The target is TsaB from Mycoplasmatota, a subunit of the machinery that adds a threonylcarbamoyl group to adenosine 37 of tRNA.

Target sequence: MKILYLDTSSSFLYSGVVINNKLEASIKKEFGKTLSIYTLTEIKKMFSSIKMSLNDIDKIIVVNGPGSFTGIRIAITIAKTIAWSLRKKISTISSLDAMALSTTGYDYIIPYIDAKRDYGYFGVYDKNNNTILPNKYIPLSFLKNYIKEIKNYIVVTNDNIDISNKINYDPDILNIVNHYALKENINAHLVNPNYLKLTEAEENNDKRN

Starting binder, a 68-residue minibinder: GIEISFEVEIDDDDDDDDGTVEIKITIKDGDKNGEVTLEFNKSDAENPEVDREQERKLAEAIRKFYSQ

Backbone model:
């Protein structure tokens, strides 16, 4: 099975081609605001370097968020267009799940994505990638209080937040793809962003109390 | 074979609450040509009806491409 991995949910392009449990090529590069300009060009260069084309893949695994609004839309649109126009299989993974899967050696693995105004997206995973706390959009102060009550933890983040026990995200693309390679394919019509924010109705209901 | 290209325009460089993303998609295969522009507003994030409308536009463009 030949799988394209695509993650543009941050300022980075993370991508790779995995064939039969082997990482054949990868991209881990920060483009910032130029992400939209270079993403497809860089993917095509990657395929050329291994003498393949987009039509040669069987499946796309796309990170659908949480993260940058523009980045998530770029990735999902690229993935849906490839899946629909070239008749490829598609599945999604959250950015937080990918970050947790790329980190080992801790009892508590805490991927964190900054969402401004002292809020972030985070969850808590054990060393076997089981969920301890589900992924949520909550204040950074909640995380600061949570880590006071645990030991042997690491926060995984590319963002500059006021937590000292943290490391930068370095995706283990092969491990991510192998973990999700047999995940049920979804209809491309059902590939949607996962922003993790409360709906307007839910937010208004919470504020009434 | 089929060639796909994207042109992306971001109306607001800041990641504020009212930003927009326009994505122009071009699909070509020899003389066959398909083109569509999708628009996503940050204020409509997580509104499934907006997503379905943009998906219909993409699906129609691909359908027309294959019907040539």
């Amino acid at each position: 099975m030949k799988i394209l991995y695509l993650d543009t949910s941050s300022s980075f392009l993370y991508s790779g081609v995995v064939i039969n449990n082997k990482l054949e090529a990868s991209i881990k590069k920060e483009f910032g605001k130029t992400l939209s300009i270079y993403t497809l060009t860089e993917i095509k260069k990657m395929f050329s370097s291994i003498k393949m084309s987009l039509n040669d893949i069987d499946k796309i695994i796309v990170v659908n968020g949480p993260g940058s609004f523009t980045g998530i839309r770029i990735a999902i649109t690229i993935a849906k267009t490839i899946a629909w126009s070239l008749r490829k299989k598609i599945s999604t993974i959250s950015s937080l799940d990918a970050m947790a899967l790329s980190t080992t050696g801790y009892d508590y693995i805490i991927p964190y994505i900054d969402a401004k105004r002292d809020y972030g997206y985070f969850g808590v995973y054990d060393k076997n990638n089981n969920t301890i706390l589900p992924n949520k959009y909550i204040p950074l102060s909640f995380l600061k209080n949570y880590i006071k009550e645990i030991k042997n933890y690491i926060v995984v983040t590319n963002d500059n937040i006021d937590i000292s026990n943290k490391i930068n995200y370095d995706p283990d693309i092969l491990n991510i793809v192998n973990h999700y390679a047999l995940k049920e394919n979804i209809n491309a019509h059902l590939v949607n962003p996962n922003y993790l924010k409360l709906t307007e109705a839910e937010e208004n209901n919470d504020k009434r109390n | 074979g089929i060639e796909i290209s994207f042109e992306v325009e971001i109306d607001d460089d800041d990641d504020d609450d009212d930003g927009t993303v326009e994505i122009k998609i071009t699909i070509k295969d020899g003389d066959k040509n398909g083109e569509v522009t999708l628009e996503f507003n940050k204020s409509d994030a997580e509104n499934p009806e907006v997503d379905r409308e943009q998906e219909r536009k993409l699906a129609e463009a691909i359908r027309k491409f294959y019907s040539q």

The site centers on the target's helical stretch from Phe69 to Leu86, flanked by Leu40 and by residues from His189 to Leu198. Nothing here was measured: all structures and effects on binding are computed. Below, mutated residues belong to the binder, and the residues they touch belong to the target.

## Variant 1

Leucine goes in place of strand residue Ile4, which packs against Thr81, Ile82 and Leu86, and methionine in place of helix residue Leu58, which grazes Lys80 and Thr81. In the model, the pair seems to diminish affinity. Leu4 keeps the same partners and Met58 packs more fully, reaching Trp84, so the contacts do not explain the loss.

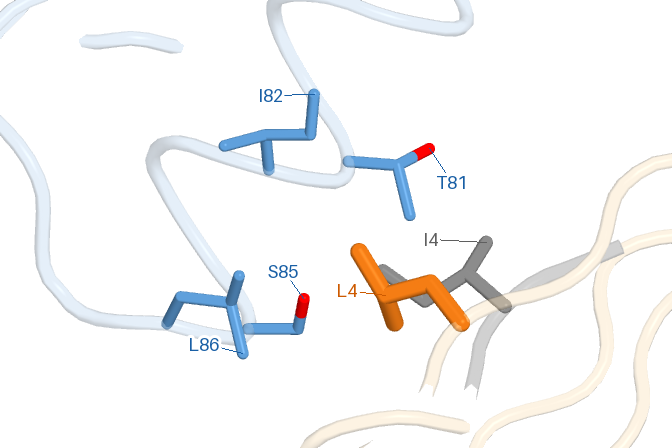
Leucine in place of Ile4 near Thr81, Ile82 and Leu86, with the old side chain gray, the new one orange and the target's residues blue. Only one of the repeated predictions is pictured each time, with dashes for its possible hydrogen bonds; only those that persist from model to model count as bonds in the text.

## Variant 2

This variant has aspartate in place of Ser5, phenylalanine in place of Leu38, glycine in place of Phe40 and glutamate in place of Lys42. Ser5 and Leu38 make only glancing contacts, Phe40 rests on Phe69 and Arg73, and Lys42 on Phe69. With these mutations, the binder is expected to bind far less tightly. No reliable pose emerges. Glycine may both remove a packing surface and destabilize its strand.

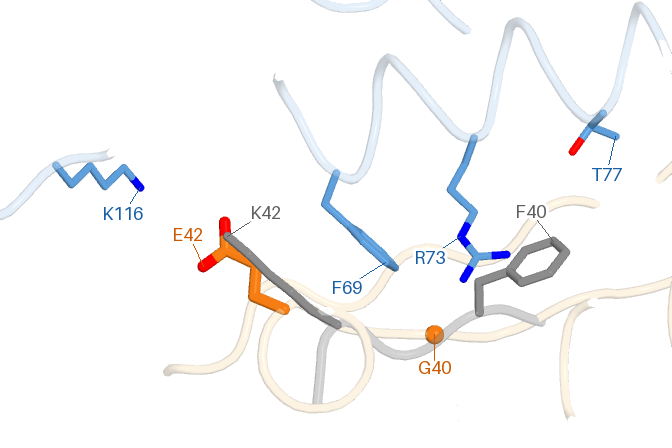
Glycine in place of Phe40 and glutamate in place of Lys42, with the target's Phe69 and Arg73.

## Variant 3

In the helix, alanine goes in place of Lys57, which has no lasting contact, and histidine in place of Ala59, which touches Trp84. Once these mutations are made, the binder is predicted to grip more tightly than the start, and both are carried forward. His59 still meets Trp84, perhaps offering its ring a broader surface. Elsewhere, the binder's Asp17 gains a salt bridge to Lys116 and its Asp44 a backbone hydrogen bond to Arg73, so the benefit may be indirect.

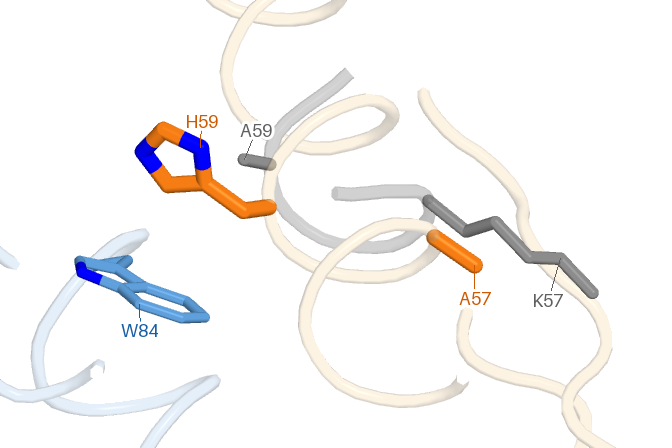
Histidine in place of Ala59 and alanine in place of Lys57, with the target's Trp84.

## Variant 4

Here leucine goes in place of both Ser5 and Asp44, isoleucine in place of Phe40, and arginine in place of Glu46. Ser5 is peripheral, Asp44 and Phe40 engage Arg73, and loop residue Glu46 hydrogen-bonds to Tyr121 while lying against Phe69, Tyr195, Lys197 and Leu198. Should these be adopted, the target is expected to be held more weakly. Leu44 loses the backbone bond, and Arg46 brings positive charge close to Lys197, a likely source of repulsion.

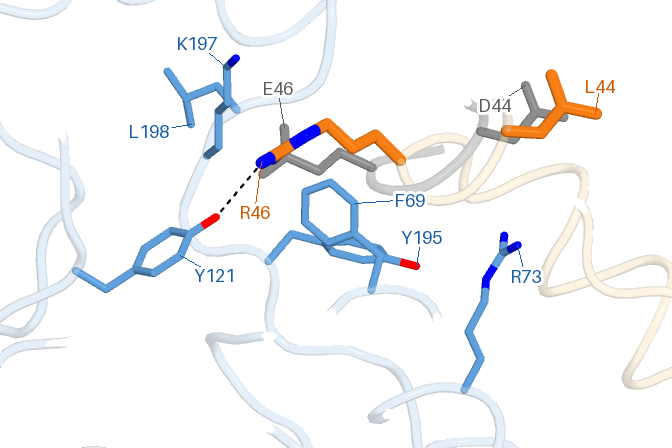
Arginine in place of Glu46 and leucine in place of Asp44, with the target's Phe69, Arg73, Tyr195 and Lys197.

## Variant 5

The mutations are alanine in place of Ser5, glutamate in place of Asp16, lysine in place of Glu46 and asparagine in place of His59. Asp16 forms a salt bridge with Lys33, Glu46 bonds to Tyr121, and His59 leans on Trp84. The prediction is that binding is down. All three interactions vanish, while Ala5 stays peripheral. A second setback with a positive residue at 46 suggests that glutamate suits this spot better.

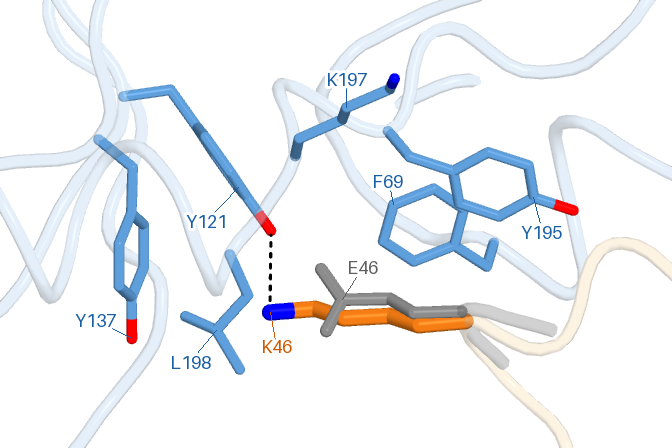
Lysine in place of Glu46, with the target's Phe69, Tyr121, Tyr195 and Lys197.

## Variant 6

Leucine goes in place of both Phe6 and Ile23, aspartate in place of Ala45, and methionine in place of Leu58. Phe6 spans Leu40, Thr77, Ile78 and Thr81; Ile23 touches Ile74 and Thr77, Ala45 touches Phe69, and Leu58 touches Lys80 and Trp84. In the model, this set seems to diminish affinity greatly. Leu6 loses both threonines, while the other three keep their partners. Leucine may underfill the space, and Asp45 puts a charge against a nonpolar ring.

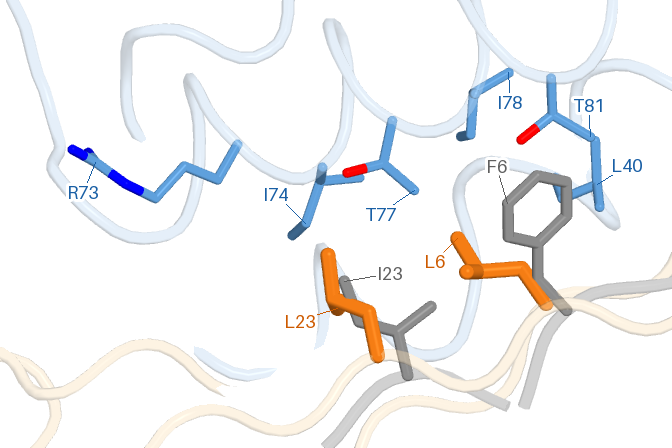
Leucine in place of both Phe6 and Ile23, with the target's Leu40, Ile74, Thr77, Ile78 and Thr81.

## Variant 7

This variant has isoleucine in place of Val8, valine in place of Ile10, tryptophan in place of Phe40 and aspartate in place of Glu55. Val8 touches Ser36 and Ile37, Ile10 brushes Ser36, Phe40 meets Thr70 and Arg73, and Glu55 pairs with Lys80 beside Trp84 and His189. With these mutations, the binder is expected to bind more tightly, and all four are kept. Ile8 reaches the hydrophobic Leu40 and Ile74, Trp40 lies against Arg73, and Asp55 retains the salt bridge while adding a hydrogen bond to His189. Any of these could contribute.

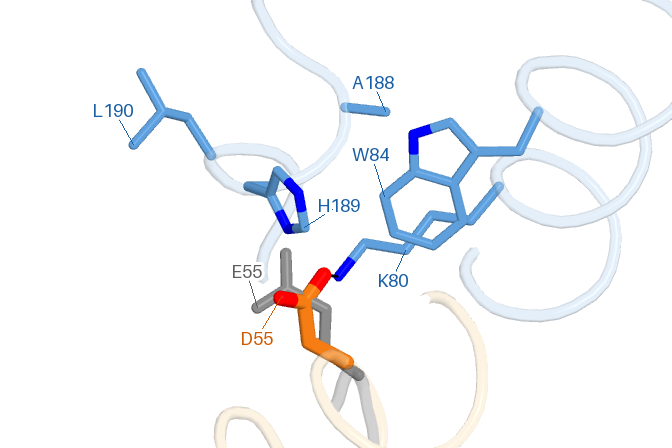
Aspartate in place of Glu55, with the target's Lys80, Trp84 and His189.

## Variant 8

Threonine goes in place of Ile4, asparagine in place of Ile23, aspartate in place of Asn47 and glutamine in place of Tyr66. The isoleucines pack along the central target helix, Asn47's backbone bonds to Arg73, and Tyr66 rests on Ser85 and Arg87. Once these are made, the binder is predicted to grip far more loosely than the best design so far. The pose shifts, Thr4 leaves its patch, Asp47 disengages and Gln66 loses Arg87. Asn23 bonds to Thr70 and Arg73, but this apparently cannot repay the lost packing.

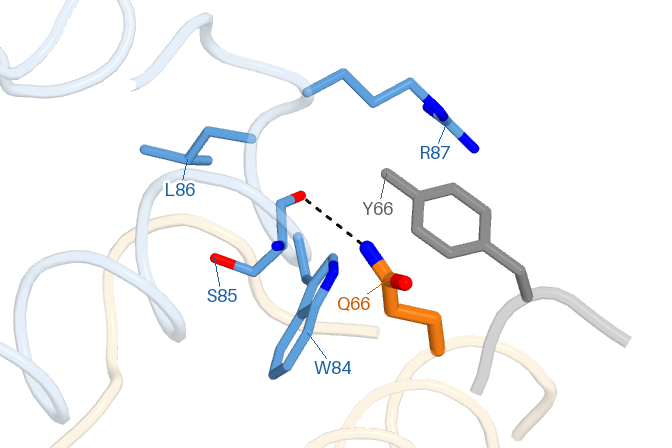
Glutamine in place of Tyr66, with the target's Ser85 and Arg87.

## Variant 9

The mutations are lysine in place of Ile4, serine in place of Leu38, tryptophan in place of Asp44 and phenylalanine in place of His59. The old residues respectively cover Thr81, Ser85 and Leu86, graze Thr77, bond to Arg73, and touch Trp84 and His189. Should these be adopted, the target is expected to be held far more weakly. The model finds no dependable pose. A charge on the largely nonpolar patch at position 4 is one plausible cause.

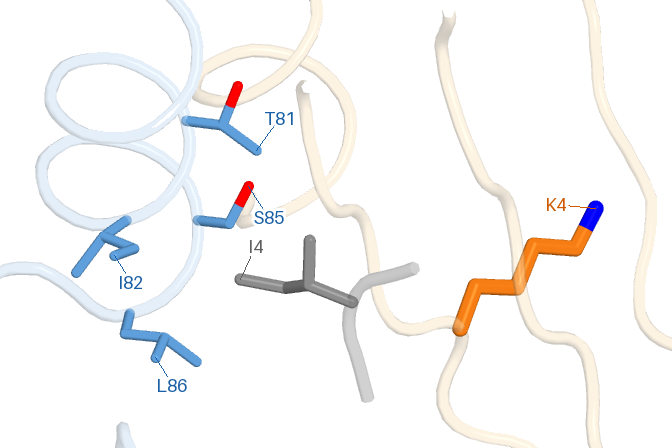
Lysine in place of Ile4, laid onto the earlier design's pose, with the target's Thr81, Ile82, Ser85 and Leu86.

## Variant 10

Serine goes in place of Glu35, which is off the interface, and isoleucine in place of helix residue Asp51, which forms a salt bridge with Arg73, hydrogen-bonds to Tyr195 and touches Pro193. The computed call is that binding is down. Ile51 merely packs against Arg73, and the binder's backbone bonds from Asp44 and Asn47 disappear. The carboxylate probably holds the arginine where the loop can reach it.

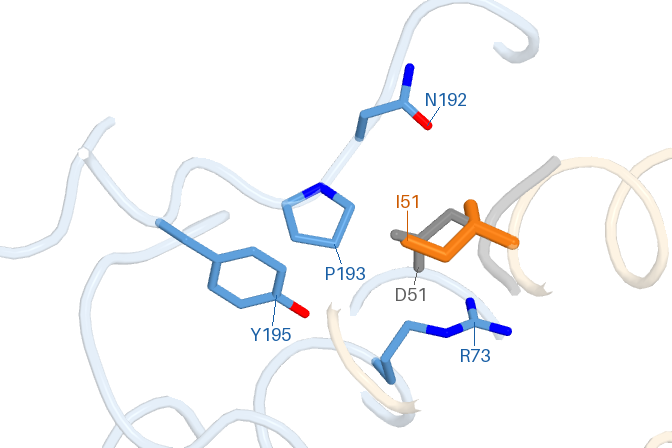
Isoleucine in place of Asp51, with the target's Arg73, Pro193 and Tyr195.

## Variant 11

Here glutamine goes in place of Ile25, valine in place of Leu38, leucine in place of Val50 and arginine in place of Tyr66. The first two skim Thr77, Val50 touches Arg73, and Tyr66 lies against Ser85 and Arg87. In the model, these seem to diminish affinity sharply. Gln25 bonds to Thr81, but Val38 and Leu50 lose contact. Arg66 may be repelled by Arg87, and Gln25 may disturb the binder's own packing.

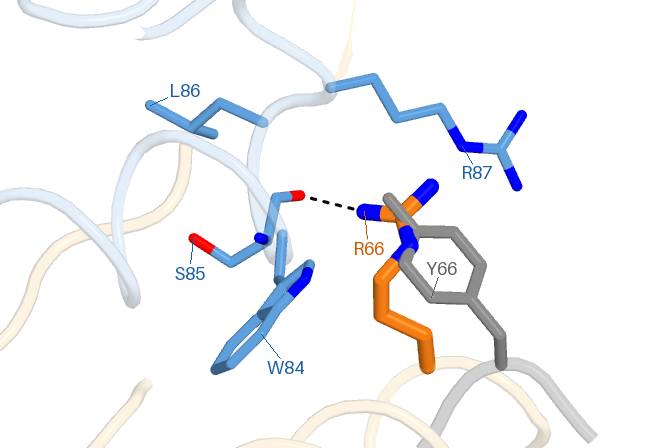
Arginine in place of Tyr66, with the target's Ser85 and Arg87.

## Variant 12

Leucine again goes in place of Ile4, which covers Thr81, Ser85 and Leu86, now with lysine in place of Ser43, a loop residue without steady contacts. With this pair, the binder is expected to bind about as tightly, and neither is kept. Leu4 trades Ser85 for Ile82, and Lys43 stays clear. Either aliphatic residue appears acceptable at 4, hinting that Met58 caused the loss in variant 1, although the background differs.

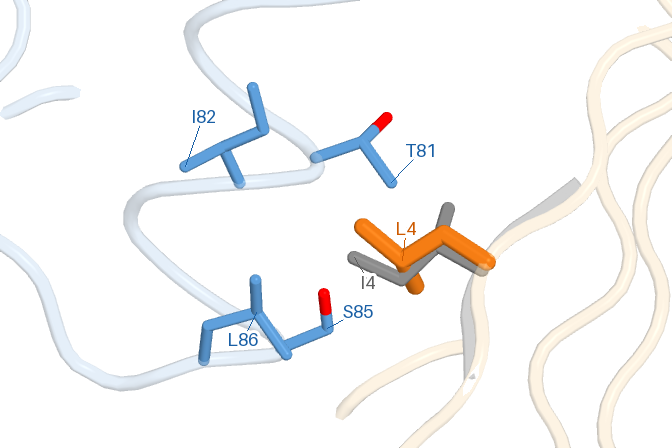
Leucine in place of Ile4, with the target's Thr81, Ile82, Ser85 and Leu86.

## Variant 13

Valine goes in place of strand residue Ile27, which touches Ser85, and isoleucine in place of Lys42, which just reaches Thr70. Once these are made, the binder is predicted to grip about as tightly as the best design so far, which stays unchanged. Both contacts persist, suggesting some tolerance at these edge positions.

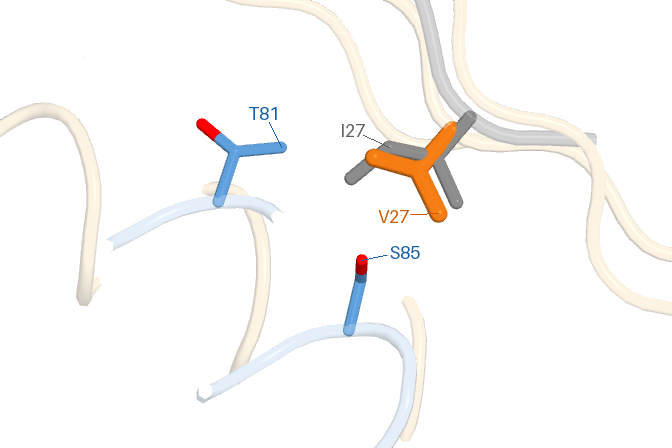
Valine in place of Ile27, with the target's Thr81 and Ser85.

## Variant 14

Valine goes in place of both Ile23, which packs against Ile74 and Thr77, and Leu58, which packs against Lys80 and Trp84. Should both be adopted, the target is expected to be held much more weakly. Val23 loses its contacts and Val58 keeps only Trp84. Each is one carbon smaller, probably leaving gaps at the center of the interface.

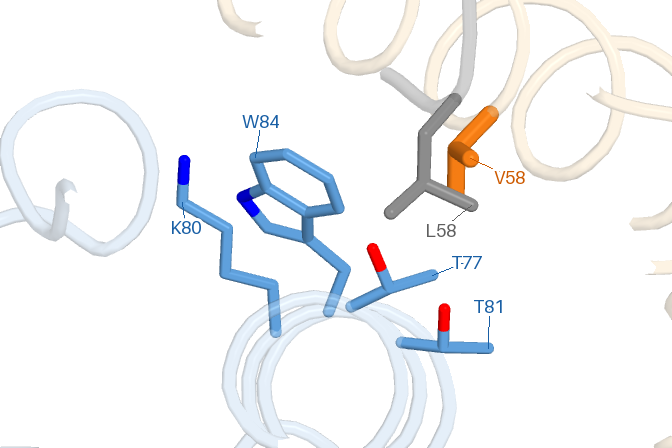
Valine in place of Leu58, with the target's Lys80 and Trp84.

## Variant 15

Asparagine goes in place of both Asp12 and Asp51, tyrosine in place of Asn47, and isoleucine in place of Val50. Asp12 brushes Lys33, while the other three surround Arg73. The prediction is that binding is far down. Asn12 loses contact, and Tyr47 and Ile50 only graze the arginine. Asn51 hydrogen-bonds to Arg73 and Asn192 but gives up the salt bridge and Tyr195. As in variant 10, the lost charge is a likely contributor.

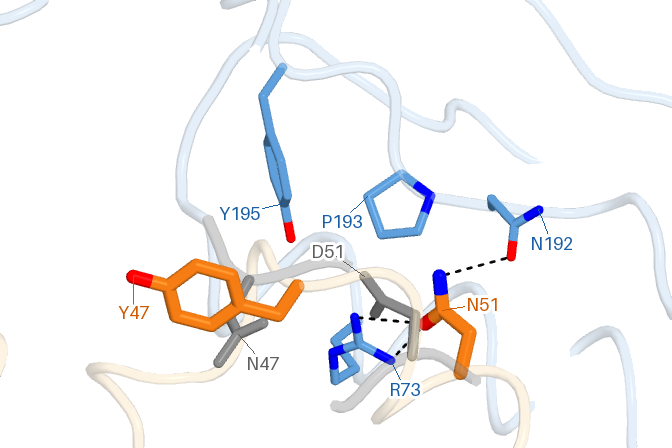
Asparagine in place of Asp51 and tyrosine in place of Asn47, with the target's Arg73, Asn192 and Tyr195.

## What the target wants

The best design is variant 7, which includes the mutations of variant 3 and is predicted to bind far better than the start.

Final sequence: GIEISFEIEVDDDDDDDDGTVEIKITIKDGDKNGEVTLEWNKSDAENPEVDREQDRALHEAIRKFYSQ

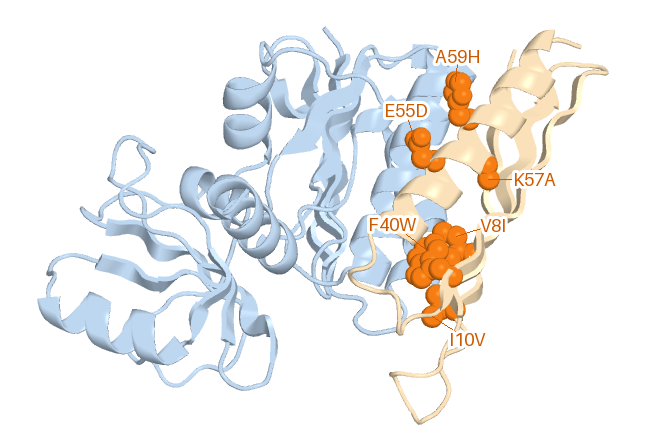
The final complex, target pale blue and binder pale orange, with side chains that differ from the start as orange spheres.

The predictions favor a continuous hydrophobic face along the target's central helix: isoleucine or leucine at binder position 4, phenylalanine at 6, isoleucine at 8 and 23, and leucine at 58. Rings suit its borders, with the binder's Trp40 against Arg73, His59 against Trp84 and Tyr66 beside Arg87. Acidic residues suit the target's positive groups: Asp51 pairs with Arg73, which also bonds to the binder's loop backbone at 44, 45 and 47, and Asp55 engages Lys80 and His189.

The predictions argue against shrinking the central hydrophobic residues or making them polar, removing the charge at 51, and placing positive residues at 46 or 66, near the target's Lys197 and Arg87. Because every variant combines mutations, these preferences for single positions remain inferences.